# Reading the interface of an AlkB minibinder

The starting design is a helical, 93-residue minibinder that sits against loops and strands of its target, the alpha-ketoglutarate-dependent dioxygenase AlkB from Fluviicola sp. Every structure and binding effect described here is predicted by computation, not measured.

Target sequence: MLQFPNAQLYFQTDFLSREESNELYQYLIAAMPWENQQITLFGKTFPCPRLEAFFAADGLTYGYSGNRLTTNSFTPVLAALKKRVEEKAGTDFNAVLVNYYRDGNDSNGWHADNEKELGKNPIIASVSLGETRRFDLKHNSLDLKKQFYLSAGSLLIMAGETQHFWKHQLPKSKKVTTGRINLTFRKIK

Starting binder sequence: MDEVKEEFRKLADEEGIEDEETIQEMMEILAELYKGRNKKPPKRLRRRGQKFLFRYFGIDLSDKEMAEFMKEVVEYLEDPLRRRRRRRRRRRR

Computed backbone of the complex, before any changes:
Amino acid sequence: MLQFPNAQLYFQTDFLSREESNELYQYLIAAMPWENQQITLFGKTFPCPRLEAFFAADGLTYGYSGNRLTTNSFTPVLAALKKRVEEKAGTDFNAVLVNYYRDGNDSNGWHADNEKELGKNPIIASVSLGETRRFDLKHNSLDLKKQFYLSAGSLLIMAGETQHFWKHQLPKSKKVTTGRINLTFRKIK
Amino acid sequence: MDEVKEEFRKLADEEGIEDEETIQEMMEILAELYKGRNKKPPKRLRRRGQKFLFRYFGIDLSDKEMAEFMKEVVEYLEDPLRRRRRRRRRRRR
């Protein structure tokens, strides 16, 4: 447990073994129903700098930037991983957003996981596979910053007031030439 | 004045941009771009725009593409402002 104002963070570098994480990575690359969402700025549309796949329990939807991802049913592989993540997080989850960053040109800008359907003080659990990527957190009002290097097989849990007071990003990196998958487990209310 | 800043903040909301640092950077770029809209944007502003899009959205534009996009942004900004001003004049009759 790291001590920062308005944050509850748990980070474990070896949540999955090397073999487990490699096998899962290769499987997900081939098996996920990847979607390439769009970003519209001032009437011009650009491809979102990542691929995404969304899984949830019956009839749940989850949209951002005006788009709605196709909702897929949990597969046995994803359900098994969800159970392991729930044991560490101490809560159940009913959705996972899977992000594929194909190389260092893919990214995710500054944001918080604070949509209304996630409720107050959501618990967000993130499993990382493939290439190590830098993950930045910054406090909304205090001059406080934190960086994680999210390596294959690692688990990051963000809980408590974190999504209300902190934003996070996965910045571009020209040095990175291989892909990263992130599975972000959420509880949609 | 405050009306121009409020319009840019509304645009940020429409684009789903919630990060205050991102919003402030965008507003500064747009304000300078709009102020100088009758001239080609200076190289420094185009570079700032390129860095902004890359840093916050992962969009990688060449200098030529950024210059063209900035022209499109000016046209976009002028349309809503012109329509709002025309509606105010009609209602005052």

Binder residues L11, M26, L30, V73 and Y76 gather around target F42. Nearby, binder F57 rests on target L41, binder I59 and F69 meet target F46, and binder E72 forms a salt bridge with target K44. At another patch, binder Y56 lies against target W110, while binder F54 and G58 contact target K172.

Each mutant is made from the best design so far and compared with it. All mutations are in the binder.

## R44S+R55D

Q: R44 has no lasting target contact, and R55 only grazes target W110 and Q169. What happens when both helix 3 arginines are replaced?

A: Predicted binding is greatly improved, and both mutations are carried forward. The binder repositions, and D55 lies against target W110, their backbones sharing a hydrogen bond. A shorter side chain may allow this approach, though neither mutation can be credited alone.

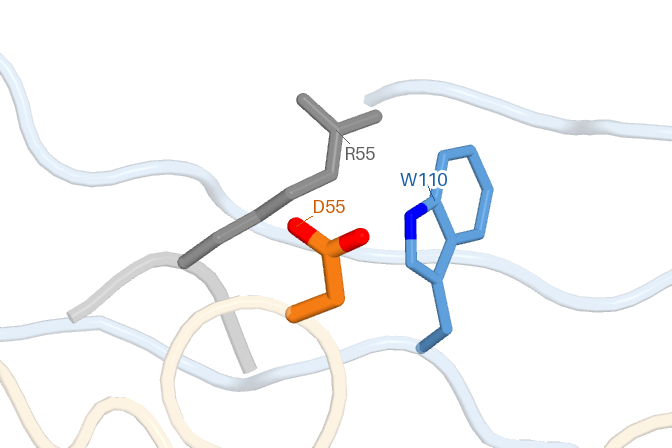
R55D beside target W110, with the old side chain gray, the new one orange and target residues blue. Here and below, any dashes link polar atoms that lie close in one sampled model; the description keeps to bonds found in a majority of the models.

## E15Q

Q: E15, in helix 1, rests on target L41. Does its charge matter?

A: Predicted binding is essentially unchanged, so E15 stays. In a shifted pose, Q15 merely brushes target I39, suggesting that neither the charge nor the old contact contributes much.

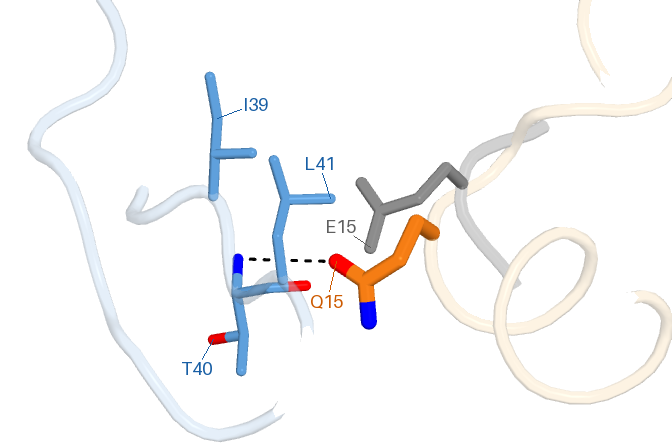
E15Q with target I39, T40 and L41.

## L53F+E72D

Q: L53 in helix 3 grazes target L41, and E72 in helix 4 pairs with target K44. What comes of enlarging the first and shortening the second?

A: The mutant ranks far lower and is dropped. F53 meets target L41 and F46, and D72 keeps the salt bridge, but the binder moves and its Y76 loses contact with target G43. Either the ring's bulk or the acid's shorter reach could strain the fit.

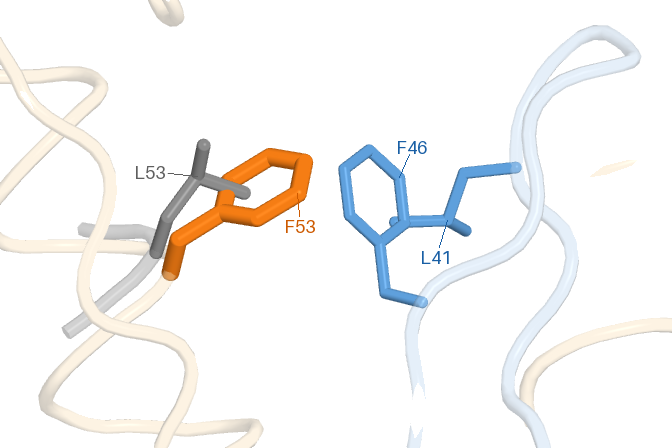
L53F with target L41 and F46.

## E18K

Q: Loop residue E18 lightly touches target N114. What does reversing its charge do?

A: The ranking hardly moves, and E18 is retained. The pose adjusts and K18 settles against target N114, whose neutral amide may have little preference between the charges.

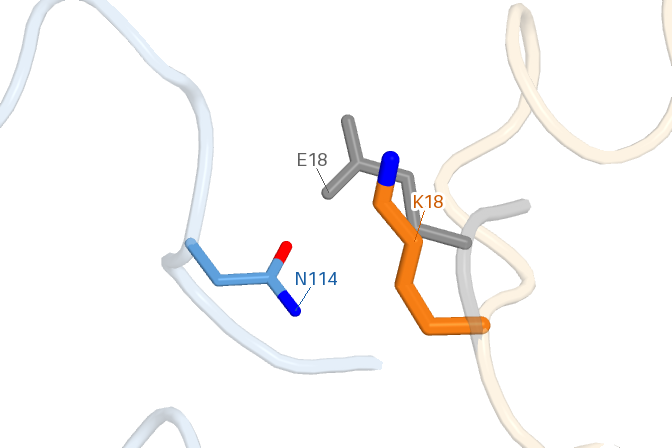
E18K beside target N114.

## D55L

Q: D55 lies against target W110 and shares a backbone hydrogen bond with it. How does a hydrophobic leucine fare here?

A: This mutant is expected to be a weaker binder, so D55 stays. The pose changes, the hydrogen bond disappears, and L55 only skims target G109, W110 and Q169. Arginine also lacked that bond, so compact aspartate may help the backbones meet.

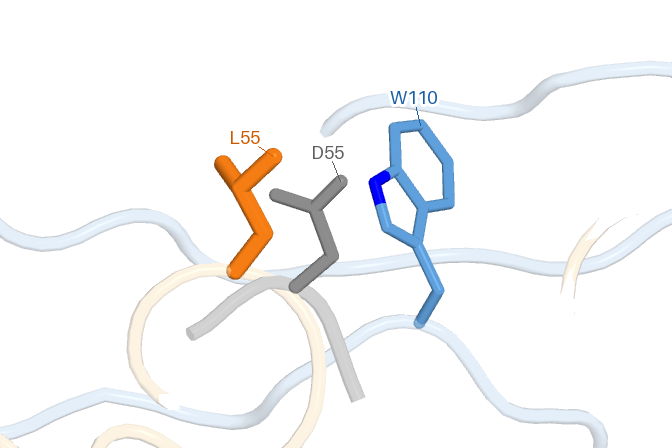
D55L beside target W110.

## Y56Q

Q: Y56, in helix 3, leans on target W110. What follows when glutamine replaces it?

A: Predicted binding is reduced, and Y56 is kept. Q56 makes only glancing contact with target G109 and W110, and the shifted binder loses the backbone hydrogen bond at D55. Packing between the aromatic residues probably steadies that neighboring bond.

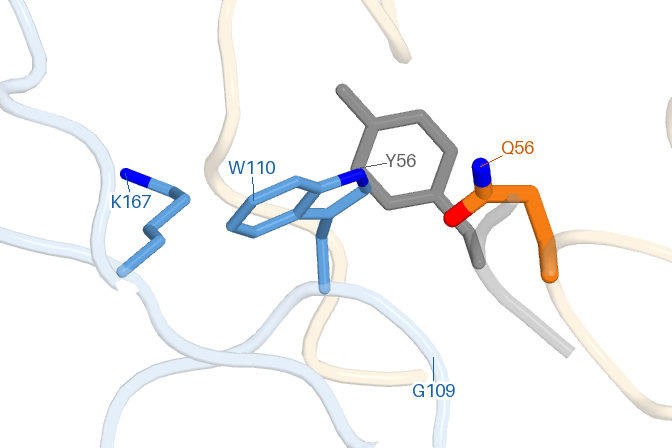
Y56Q with target G109, W110 and K167.

## E15Q+E21Y

Q: E15 contacts target L41, while E21 in helix 2 currently forms a salt bridge with target K167. What if both acids go?

A: The calculation shows no clear preference, and neither mutation is adopted. After a change of pose, Q15 brushes target T40 and Y21 brushes target N140. The salt bridge seems dispensable, perhaps because water competes for its charges.

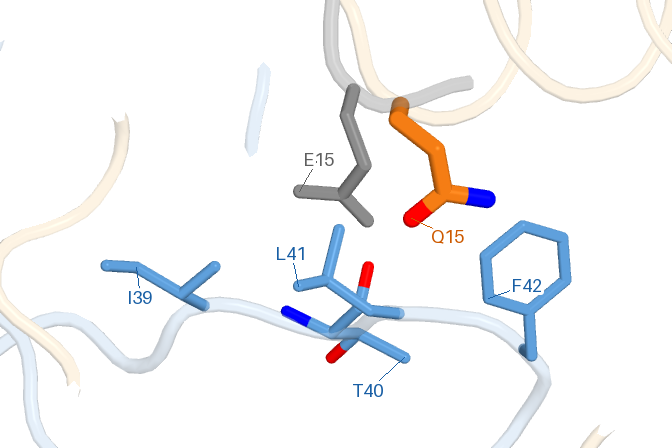
E15Q with target I39, T40, L41 and F42.

## Y76P

Q: Y76, in helix 4, covers target F42 and G43. What does proline do in its place?

A: It is disfavored by the calculation and discarded. The binder shifts, and P76 finds no stable target contact. Losing the aromatic surface is a likely cause, and proline may also distort the helix.

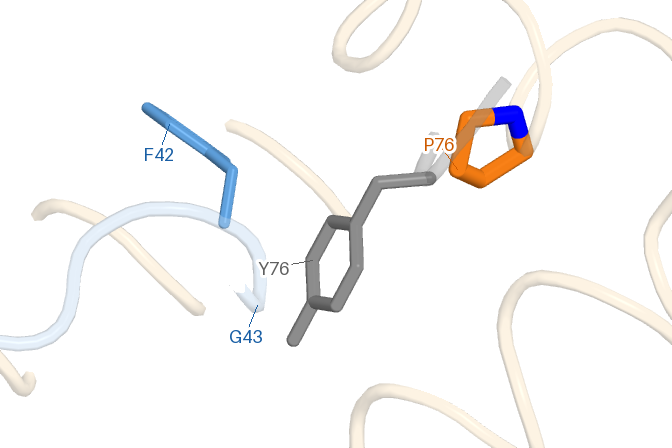
Y76P with target F42 and G43.

## F57R

Q: F57, in helix 3, sits on target I39 and L41. How does a long, charged arginine compare?

A: The mutant ranks lower, so F57 remains. R57 still contacts target I39 and hydrogen-bonds to target S65. In the altered pose, binder I59 reaches target I39 and binder D60 forms a salt bridge with target K172. However, binder Y56 leaves target W110, and binder G58 loses its hydrogen bond to target K172. The gains apparently cannot repay these losses and the cost of a charge beside hydrophobic residues.

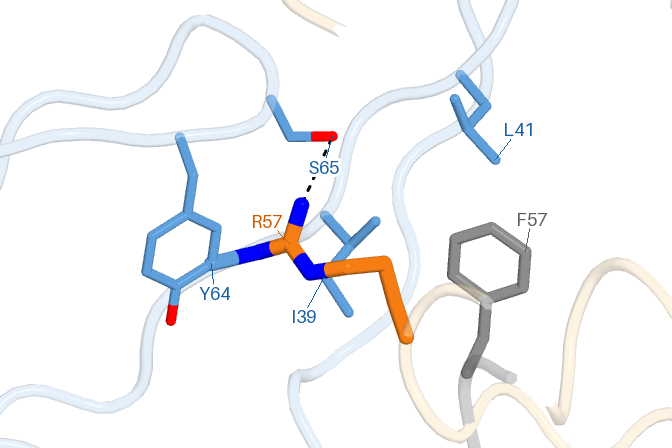
F57R with target I39, L41, Y64 and S65.

## L30N+Y76F

Q: L30 in helix 2 contacts target F42, and Y76 contacts target F42 and G43. What results from making the first polar and removing the second's hydroxyl?

A: Predicted binding is about the same, and the pair is set aside. Both N30 and F76 touch target F42 in a shifted pose. Alongside the proline result, this suggests that the ring at binder position 76 matters more than the hydroxyl, although the two mutations could offset each other.

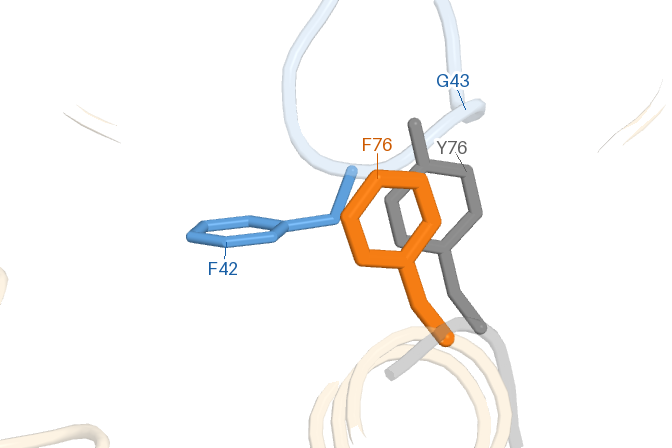
Y76F with target F42 and G43.

## F54L

Q: Binder F54, in helix 3, lies along target K172. What is the effect of trading its ring for leucine?

A: Predicted binding is improved, and F54L joins the best design so far. L54 keeps the contact with target K172 as the pose adjusts. Leucine may fit the lysine's hydrocarbon stem more comfortably, but the contacts alone do not explain the gain.

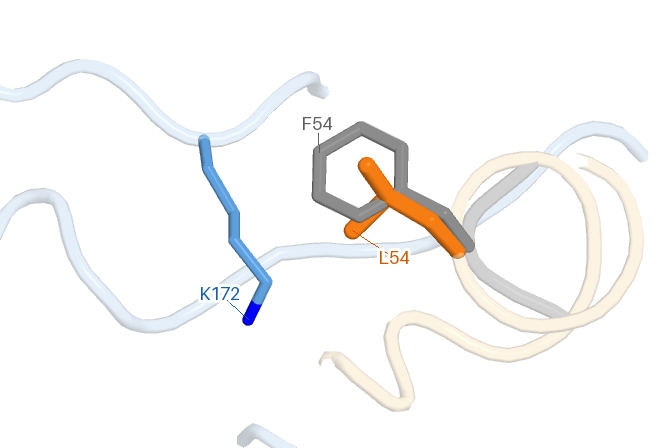
F54L beside target K172.

## V73I

Q: V73, in helix 4, touches target F42. Does one more carbon make a difference?

A: The mutant ranks about level, so valine stays. I73 makes the same contact, suggesting that either branched hydrophobic side chain will serve.

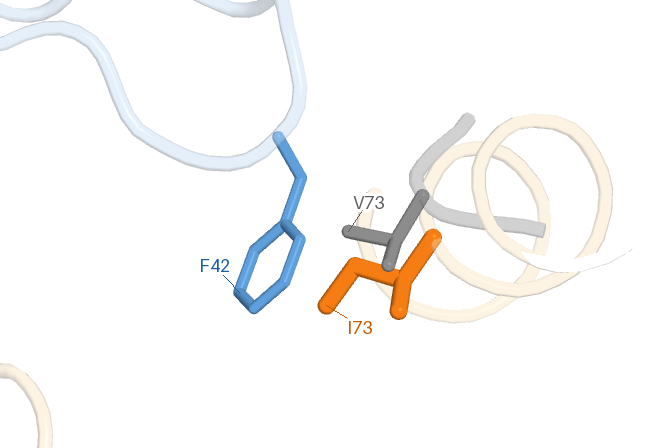
V73I beside target F42.

## L53K

Q: L53 has only a glancing contact with target L41. What happens with lysine there?

A: The calculation strongly disfavors it, and L53 is retained. The mutant cannot be placed reliably on the target, so its contacts are unknown. Since L53F+E72D also ranks far lower, leucine may support the binder's own packing just beneath the interface.

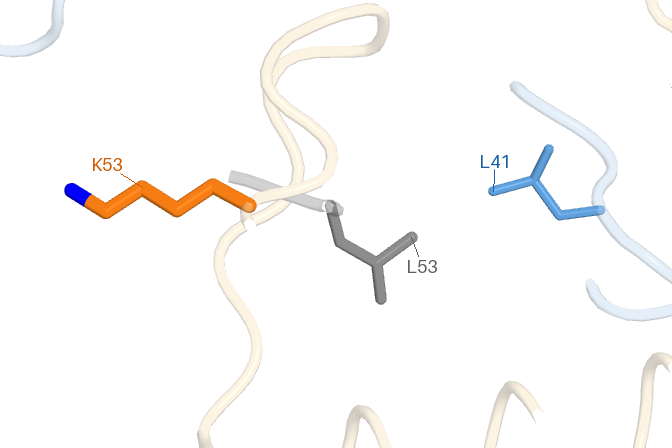
L53K near target L41, with the mutant laid onto the earlier design's pose.

## F57Y

Q: F57 rests on target I39 and L41. What does adding a hydroxyl to its ring change?

A: Predicted binding is practically unchanged, and F57 stays. Y57 keeps both contacts, while binder E15 gains a hydrogen bond to the backbone of target F42. Unlike arginine, tyrosine preserves the uncharged ring that seems to suit this patch.

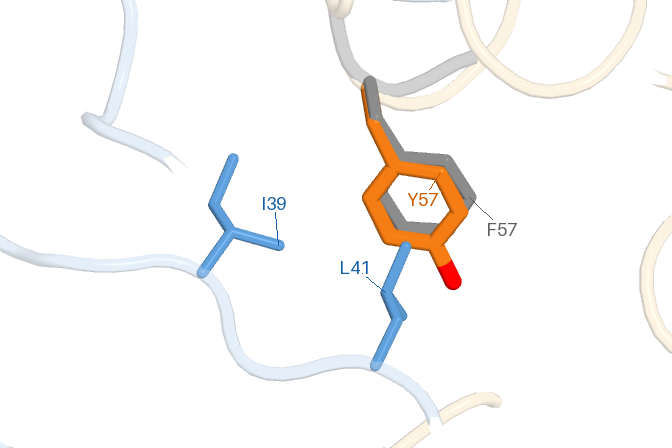
F57Y with target I39 and L41.

## I29A

Q: I29, in helix 2, makes no persistent contact with the target. Does trimming it to alanine matter?

A: The mutant is expected to be a stronger binder, and I29A is carried forward. A29 has no lasting target contact either, but the pose changes. Binder L11 gains contact with target L41, binder G16 forms a backbone hydrogen bond with target A112, and binder E72 packs against target K44. Binder E21 loses its salt bridge to target K167. The smaller side chain may act indirectly, letting the helices settle differently.

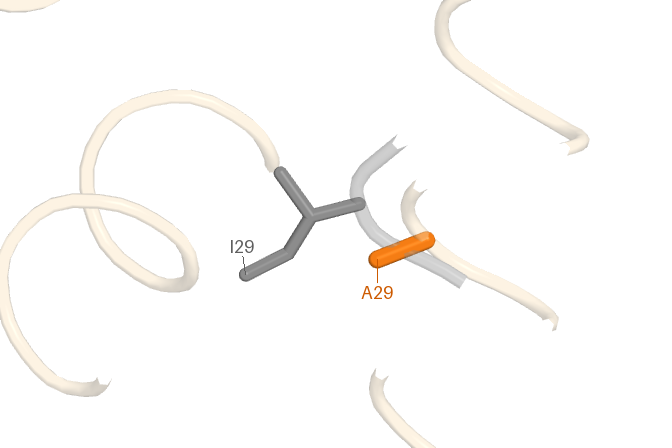
I29A, with no target residue close enough to be drawn.

## V73I

Q: With I29A in place, V73 still touches target F42. How does isoleucine fare in this setting?

A: Once again predicted binding is about unchanged, and V73 is kept. I73 meets the same target ring, so the extra carbon appears to add little.

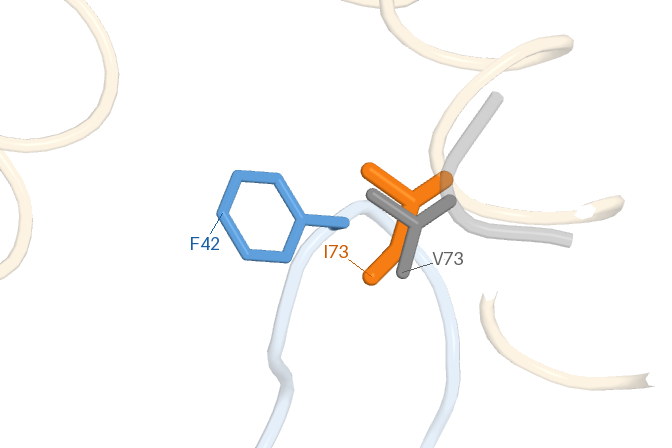
V73I beside target F42.

## The final design and what the target wants

The best design overall is I29A+R44S+F54L+R55D. It ranks far higher than the start, and its interface is predicted with confidence.

Final binder sequence: MDEVKEEFRKLADEEGIEDEETIQEMMEALAELYKGRNKKPPKSLRRRGQKFLLDYFGIDLSDKEMAEFMKEVVEYLEDPLRRRRRRRRRRRR

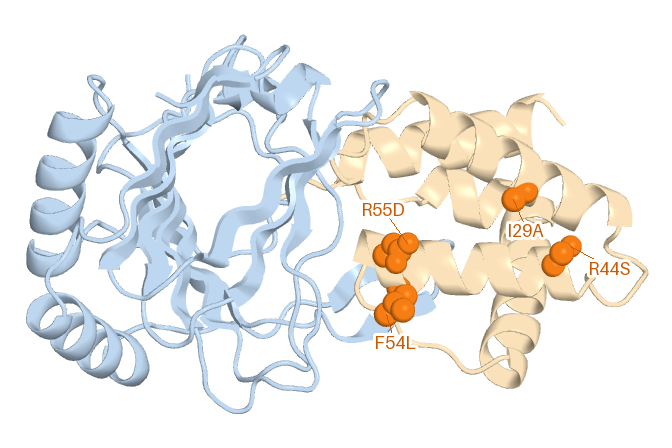
The final complex, with the target pale blue, the binder pale orange and side chains that differ from the start as orange spheres.

The predictions favor a hydrophobic surface around target I39, L41, F42 and F46, supplied by binder L11, L30, F57, I59, L61, F69, V73 and Y76. Aromatic rings suit binder positions 57 and 76, either valine or isoleucine serves at 73, and leucine is preferred at 53. At the edge, binder E72 pairs with target K44.

At target W110, the predictions favor aspartate at binder position 55, with its backbone hydrogen bond, and tyrosine at 56. Beside target K172, they prefer leucine to phenylalanine at binder position 54. Away from direct contact, alanine is favored over isoleucine at 29.

The binder's arginine tail also reaches the target, forming a salt bridge with target D113 but approaching the like charges of target R50 and R68. No mutant tests its contribution.

The calculations argue against positive charge at binder positions 53 and 57, leucine at 55, glutamine at 56, proline at 76, and the pair L53F+E72D. They also caution against adding contacts at the expense of those around target W110 and the target's F42 loop.